Designing a minibinder against a DUF4251 domain-containing protein

The target is a DUF4251 domain-containing protein from Bacteroidota, and the sequence used here may be one domain of it.

Target sequence: MKLKFISLLILSFFTHSIVSQEKVKIKTSGFGDESIRIKESGLGDISVRFKDSGFGDFSVGFTKSKFKADYVLKYTGFGDRSVRIKKSGFGDTSIRIKKTGFVDVTIRIKKSGTVDYLIYSKNNYISKSEIVAALINVIKKENRR

The site combines a hydrophobic N-terminal helix, the loop after it, and a neighbouring surface bearing aspartates. A 93-residue minibinder meets it mainly with its first and third helices.

Starting binder: SRAALAQSIRDAEATLIALRAEGVSIVANFESSDVTRKAMDKYRKNISDLESLLKKAKGKNKKKAEHLISVAKHHLSLLEMFLPVVLEAEANQ

Here is the predicted structure of the unmutated complex.
Amino acid sequence: MKLKFISLLILSFFTHSIVSQEKVKIKTSGFGDESIRIKESGLGDISVRFKDSGFGDFSVGFTKSKFKADYVLKYTGFGDRSVRIKKSGFGDTSIRIKKTGFVDVTIRIKKSGTVDYLIYSKNNYISKSEIVAALINVIKKENRR
Amino acid sequence: SRAALAQSIRDAEATLIALRAEGVSIVANFESSDVTRKAMDKYRKNISDLESLLKKAKGKNKKKAEHLISVAKHHLSLLEMFLPVVLEAEANQ
């Protein structure tokens, strides 16, 4: 009796979260913890280019296994942080996405193999804006180097 | 490389998730002291592997390894608390 009670108490402490992933709430309206303005022309605070081959400043891949991801995109409910994506006006940070030429940060996208960061989304398609939103703190860190 | 280290840490995380399930089962089913000790050894190996990865880690990899070590050590301590309970029960059989 007494030993079973102690075991139940110990069992209750096993519920701590193991998962060391960041849940990022993606917002297209209202307020987030941070807003990013995505630009495809003109100047931004940081310029970014995506590469499908060769080397980038860091690599990103995608997984359908939520447990494996470093970043989980959320479209409803709460995340560990929220990012408002803006296509117009001002954001806390503006990111210029370029297709060619010199940029501050290059992001290698890999369909397979090992990557620096894995992203999970329930959606089959993850936009460049969503990748930037999930990785904005990584992008800022690479830019300061 | 940073990507290879990130993958090794993800592998260690997957192992820790499996170990938690094992630890929960051990306590819930009141498994033997031998089963408990074996699981504790697996936790010690997982912690050792993570500490080795932490030595190489920077940035997000470092934060992730530190978190996983903290969780693994906490789970190990729960099994350390459970072991004498099981030993007492075995002595009274």

All structures and binding changes here are computational predictions, with nothing measured. Each mutant is made from, and compared with, the best design so far, called the incumbent.

F30Y adds a hydroxyl to binder Phe30, a loop residue that grazes target Ser7. The mutation leaves an equally good binder in the prediction. Tyr30 lies against target Leu3, Lys4 and Ser7, but these contacts bring no apparent benefit, and Phe30 stays.

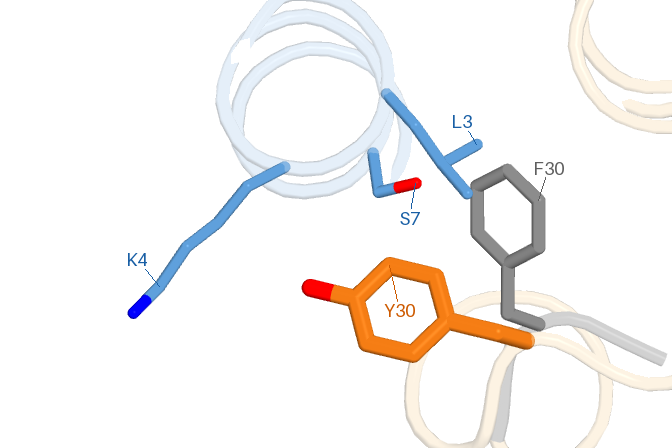
F30Y beside target Leu3, Lys4 and Ser7, with the old side chain gray, the new one orange and target residues blue. In every panel, a dashed line is a polar contact in that particular model; only those that persist from model to model count as bonds in the text.

E88S shortens binder Glu88, on the third helix, which only brushes target Leu3. It may leave the binder's predicted potency about equal to the incumbent's. The mutant cannot be placed with confidence, so its contacts offer no explanation. Glu88 is kept.

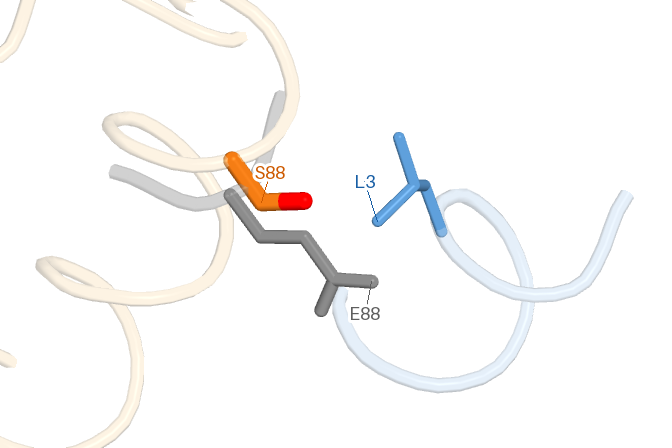
E88S near target Leu3.

V27F puts an aromatic ring in place of binder Val27, on the first helix, which rests against target Ser7, Ile10 and Leu11. With V27F in place, the binder is predicted to outbind the incumbent by a wide margin. Phe27 meets target Leu9, Ile10 and Phe13. Binder Arg20 and Val24 also reach target Phe13, and binder Phe30 reaches target Ile6, although the hydrogen bonds from binder Arg20 and His74 disappear. The ring probably lets the target's hydrophobic helix settle into a snugger fit. This mutant becomes the incumbent.

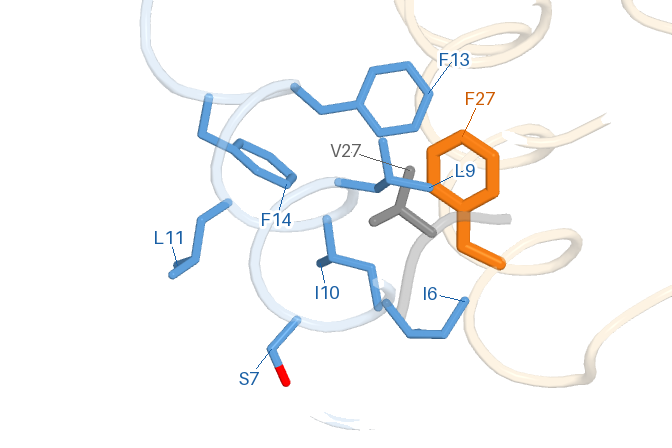
V27F among target Leu9, Ile10, Phe13 and their neighbours.

R2Y+A3F changes the start of the first helix. Binder Arg2 forms salt bridges with target Asp116 and Glu142 and hydrogen-bonds to the backbone of target Asp57. Binder Ala3 nestles against target Thr114, Val115 and Asp116, bonding to the last through its own backbone. The prediction for R2Y+A3F: a much worse binder. Neither ring finds a lasting contact, and binder Arg10 loses its hold on target Val115, Asp116 and Leu118. Lost charge, added bulk or both could be responsible, and the pair is dropped.

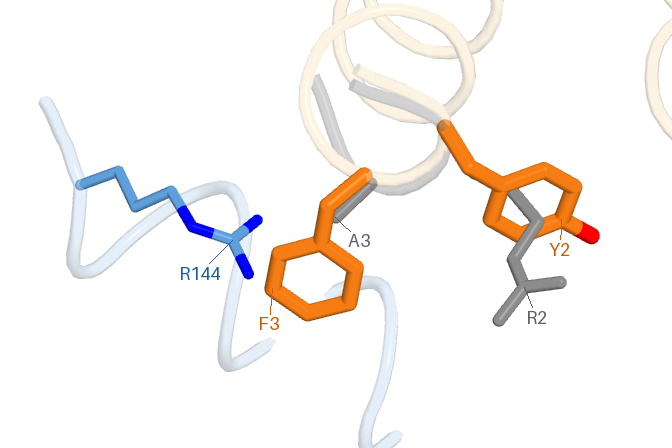
R2Y+A3F near target Arg144, with the old binder overlaid on the new pose.

Q7M replaces binder Gln7, which leans on target Thr114 from the first helix. Carrying Q7M, the binder forms a weaker modelled interaction than the incumbent does. Met7 still touches that threonine, while contacts lapse between binder Lys60 and target Tyr71 and between binder Met81 and target Leu9. An amide may suit this polar spot better, though the local contacts do not settle it. Gln7 stays.

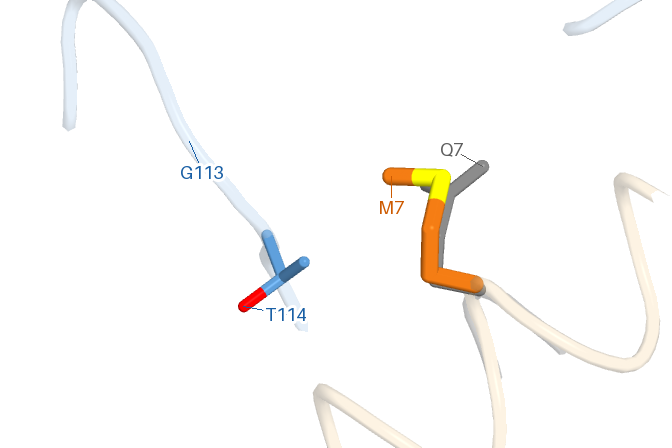
Q7M beside target Gly113 and Thr114.

E13W enlarges binder Glu13, on the first helix, which skims target Ile18, Val19, Ser20 and Phe67. It leaves a binder that is predicted to be weaker. Trp13 spreads over all four, plus target Gln21 and Lys68, and hydrogen-bonds to the Ile18 backbone. Meanwhile, binder Lys60 trades its packing on target Asp70, Tyr71 and Tyr117 for a hydrogen bond to Tyr71. The ring may win local contact at the expense of the fit nearby, and it is not kept.

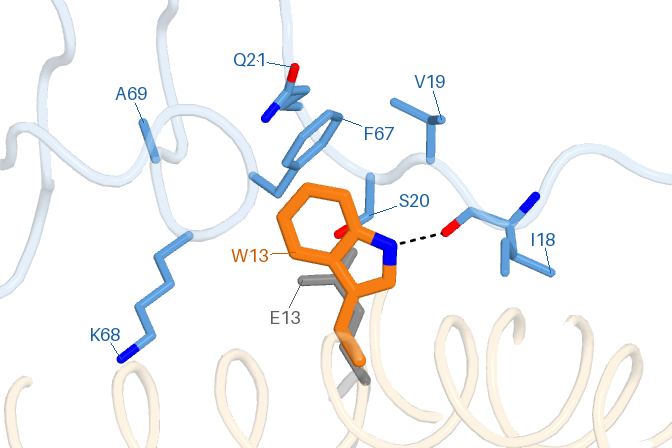
E13W between target Ile18 to Gln21 and Phe67 to Ala69.

R10Q removes the charge of binder Arg10, on the first helix. This arginine pairs with target Asp70, hydrogen-bonds to the backbone of target Val115 and Asp116, and lies against target Leu118. R10Q may render the binder far less potent than the incumbent, according to the prediction. The binder shifts, Gln10 lands on target Asn137 and Val138, and binder Arg2 lets go of target Asp57 and Asp116. A shorter, neutral side chain presumably cannot bridge the acid and the backbone oxygens that fix the pose. Arg10 stays.

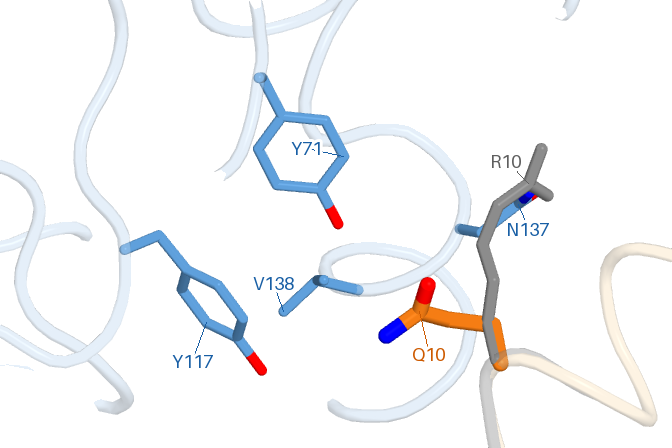
R10Q with target Tyr71, Tyr117, Asn137 and Val138, the old binder overlaid on the new pose.

E13L makes binder Glu13 hydrophobic where it lightly touches target Ile18 to Ser20 and Phe67. With E13L in place, the binder is predicted to underperform the incumbent badly. No reliable pose emerges. One possible reason is that leucine has no polar group to offer the target backbone here. The mutant is discarded.

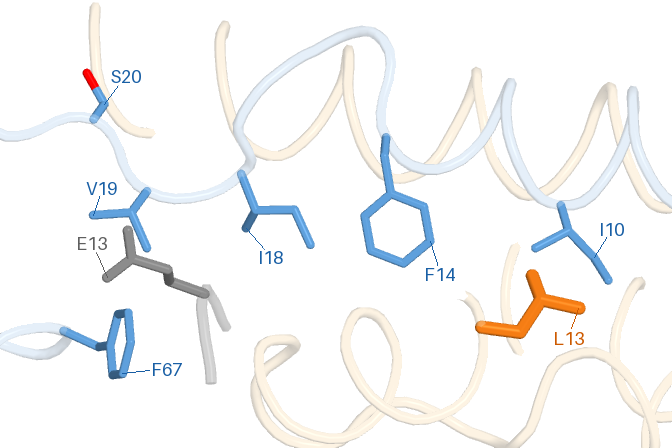
E13L overlaid on the incumbent's pose, near target Ile18, Val19, Ser20 and Phe67.

H75N alters binder His75, on the third helix, which contacts target Phe13 and Ile18 and hydrogen-bonds to the Phe13 backbone. The computed result for H75N: a worse binder. Asn75 still touches target Phe13 but loses both the hydrogen bond and Ile18, and binder Met81 slips off target Leu9. Asparagine seems too short to do both of histidine's jobs, so His75 remains.

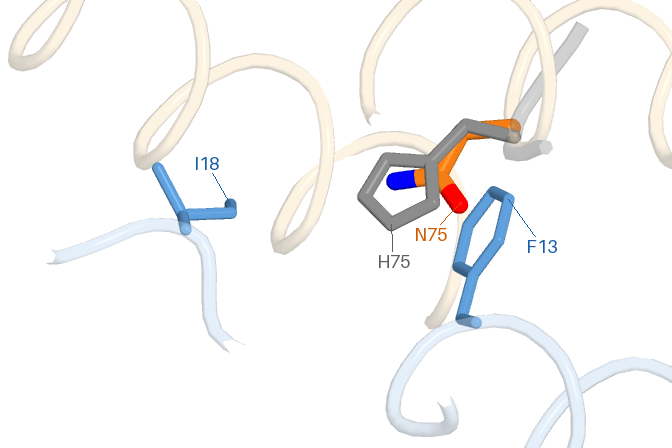
H75N beside target Phe13 and Ile18.

L16F+F30W enlarges binder Leu16, which sits against target Ile18 on the first helix, and binder Phe30, which sits against target Ile6. Carrying both, the binder is expected to interact far more weakly than the incumbent. Its placement is uncertain. Either ring might crowd the interface, but their effects cannot be separated, and neither is kept.

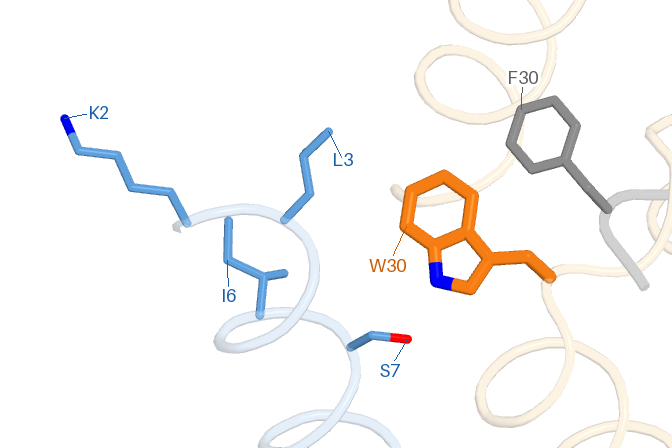
F30W near target Lys2, Leu3, Ile6 and Ser7.

V24L lengthens binder Val24, on the first helix, which touches target Phe13 and Phe14. It leaves a weaker predicted binder. Leu24 keeps both partners and adds target Ile10, while binder Met81 loses target Leu9. The extra carbon may nudge the target's helix out of an already close fit. Val24 stays.

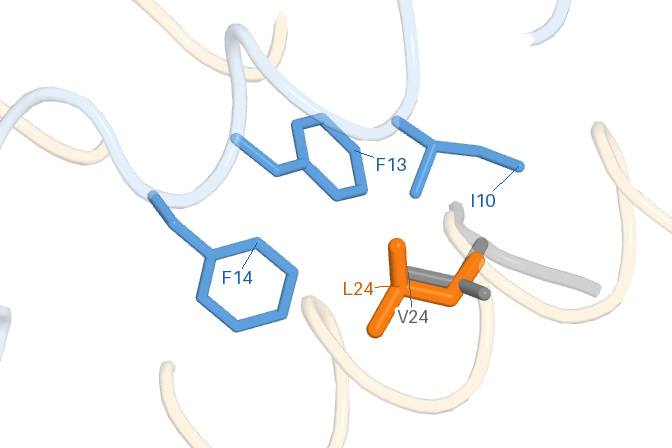
V24L against target Ile10, Phe13 and Phe14.

H67K replaces binder His67, on the third helix, which hydrogen-bonds to the backbone of target Ser17 and Ile18 and rests on target Ser20. H67K may make the binder much less potent than the incumbent, by the computed comparison. No trustworthy pose is found. A flexible lysine probably cannot reproduce the ring's bonding geometry along this loop, and His67 is retained.

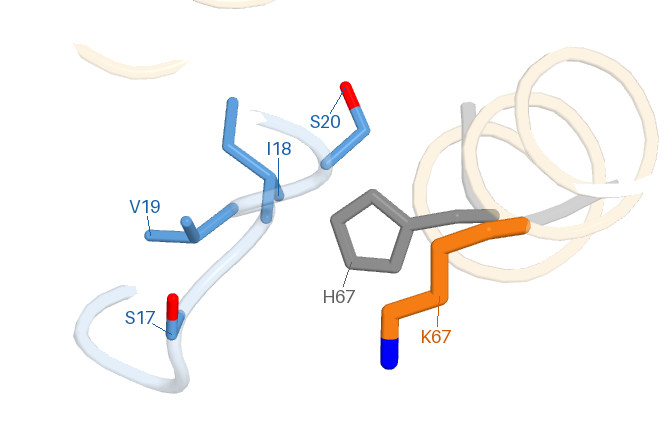
H67K beside target Ser17 to Ser20.

A6L+V71I adds bulk at binder Ala6, just within reach of target Val115 and Asp116, and binder Val71, just within reach of target His16 to Ile18. With both in place, the binder appears to fall far short of the incumbent in predicted binding. The pose is unresolved, leaving it unclear which mutation matters. A light contact need not mean spare room. Both are dropped.

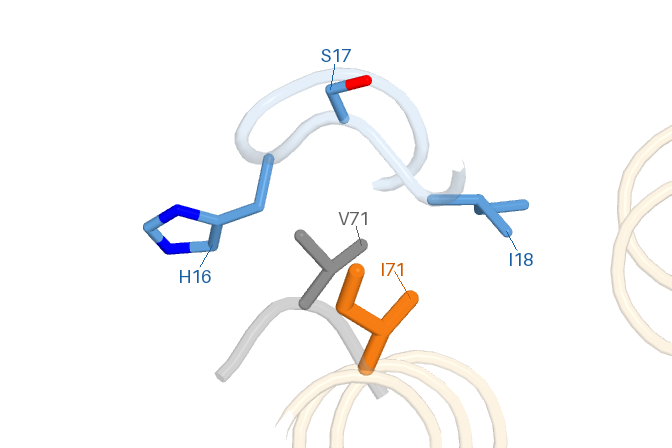
V71I near target His16, Ser17 and Ile18.

A28Q changes binder Ala28, on the first helix, which grazes target Ile10. The prediction for A28Q: a far worse binder. There is no dependable pose to inspect, but a longer polar side chain may be a poor neighbour for the target's hydrophobic helix. Ala28 stays.

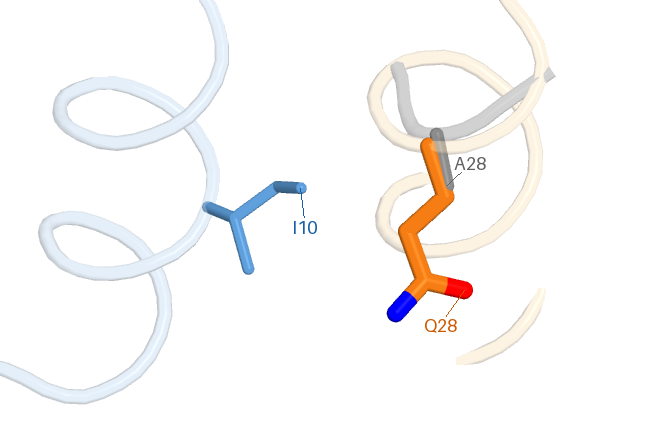
A28Q overlaid on the incumbent's pose, near target Ile10.

A3M+G23L enlarges two first-helix residues: binder Ala3, tucked against target Thr114 to Asp116, and binder Gly23, which brushes target Phe13. Carrying the pair, the binder forms a much weaker modelled interaction than the incumbent. It has no well-defined placement, and the pair is dropped. Crowding at binder position 3 would fit both this result and R2Y+A3F, but neither mutant isolates it.

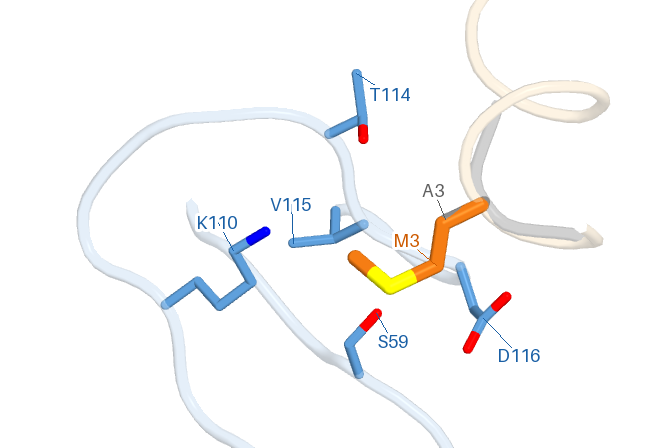
A3M overlaid on the incumbent's pose, near target Thr114, Val115 and Asp116.

L68Q makes binder Leu68 polar where it meets target Ile18 from the third helix. It leaves a binder predicted to be far weaker, with no confidently determined pose. Leucine probably helps bury that isoleucine, and may also support the binder's own fold. Leu68 is kept.

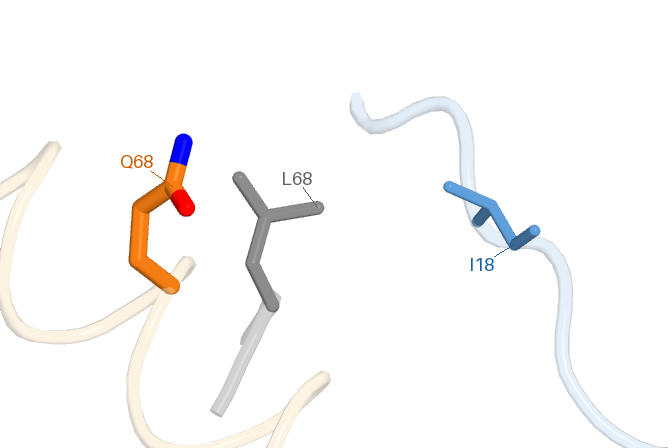
L68Q overlaid on the incumbent's pose, beside target Ile18.

E13Q swaps acid for amide at binder Glu13, still only skimming target Ile18 to Ser20 and Phe67. It may render the binder more potent than the incumbent, the prediction suggests. Gln13 rests on target Val19 and hydrogen-bonds to the backbone of target Phe67, though binder Lys60 loses target Asp70. The amide can donate a hydrogen bond, which charged glutamate and leucine cannot, and it probably gains by doing so without tryptophan's bulk. This mutant becomes the incumbent.

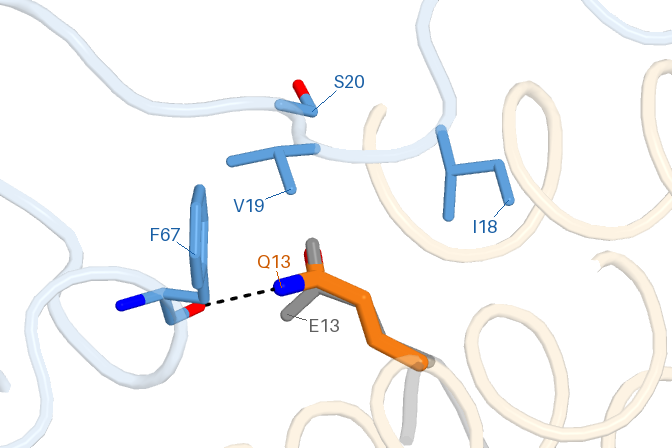
E13Q among target Ile18, Val19, Ser20 and Phe67.

K60F+M81Q changes two third-helix residues: binder Lys60, which lies against target Tyr71, and binder Met81, now only faintly touching target Phe5 and Leu9. With both in place, the binder is predicted to outbind the incumbent. Phe60 covers target Asp70 and Tyr71, while Gln81 stays marginal. Binder Gln13 gains a hydrogen bond to the backbone of target Ser20, which binder Lys64 now also touches. Aromatic packing is a plausible contributor, but neither mutation is tested alone. The pair is carried forward.

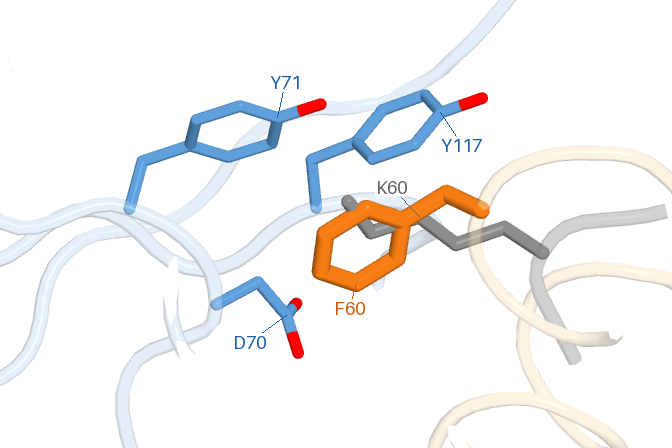
K60F beside target Asp70, Tyr71 and Tyr117.

The best design overall carries E13Q+V27F+K60F+M81Q. It is predicted to bind far better than the starting binder, with a confidently modelled interface.

Final binder: SRAALAQSIRDAQATLIALRAEGVSIFANFESSDVTRKAMDKYRKNISDLESLLKKAKGFNKKKAEHLISVAKHHLSLLEQFLPVVLEAEANQ

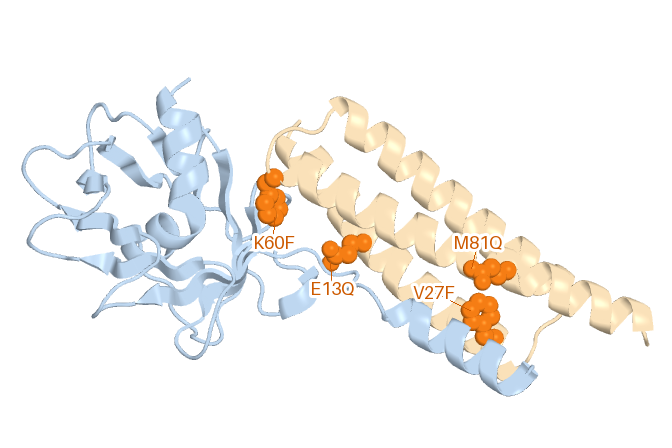
The final complex, with the target pale blue, the binder pale orange and side chains that differ from the start as orange spheres.

The predictions favor a binder that treats each part of this site differently. Against the target's hydrophobic helix, especially Leu9, Ile10 and Phe13, they favor phenylalanine at binder position 27, flanked by compact Val24 and Ala28. Along target Phe13 to Ser20 and at Phe67, they favor backbone hydrogen bonds from binder Gln13, His67 and His75, with binder Leu68 covering target Ile18. At target Asp70 and Asp116, they favor binder Arg10 and probably Arg2, with a small residue at position 3 and Gln7 retained. Binder Phe60 against target Tyr71 is supported only together with Gln81. The changes to avoid are removing the arginine anchors, replacing those histidines, putting polar side chains at binder positions 28 or 68, and adding bulk merely to make more contact.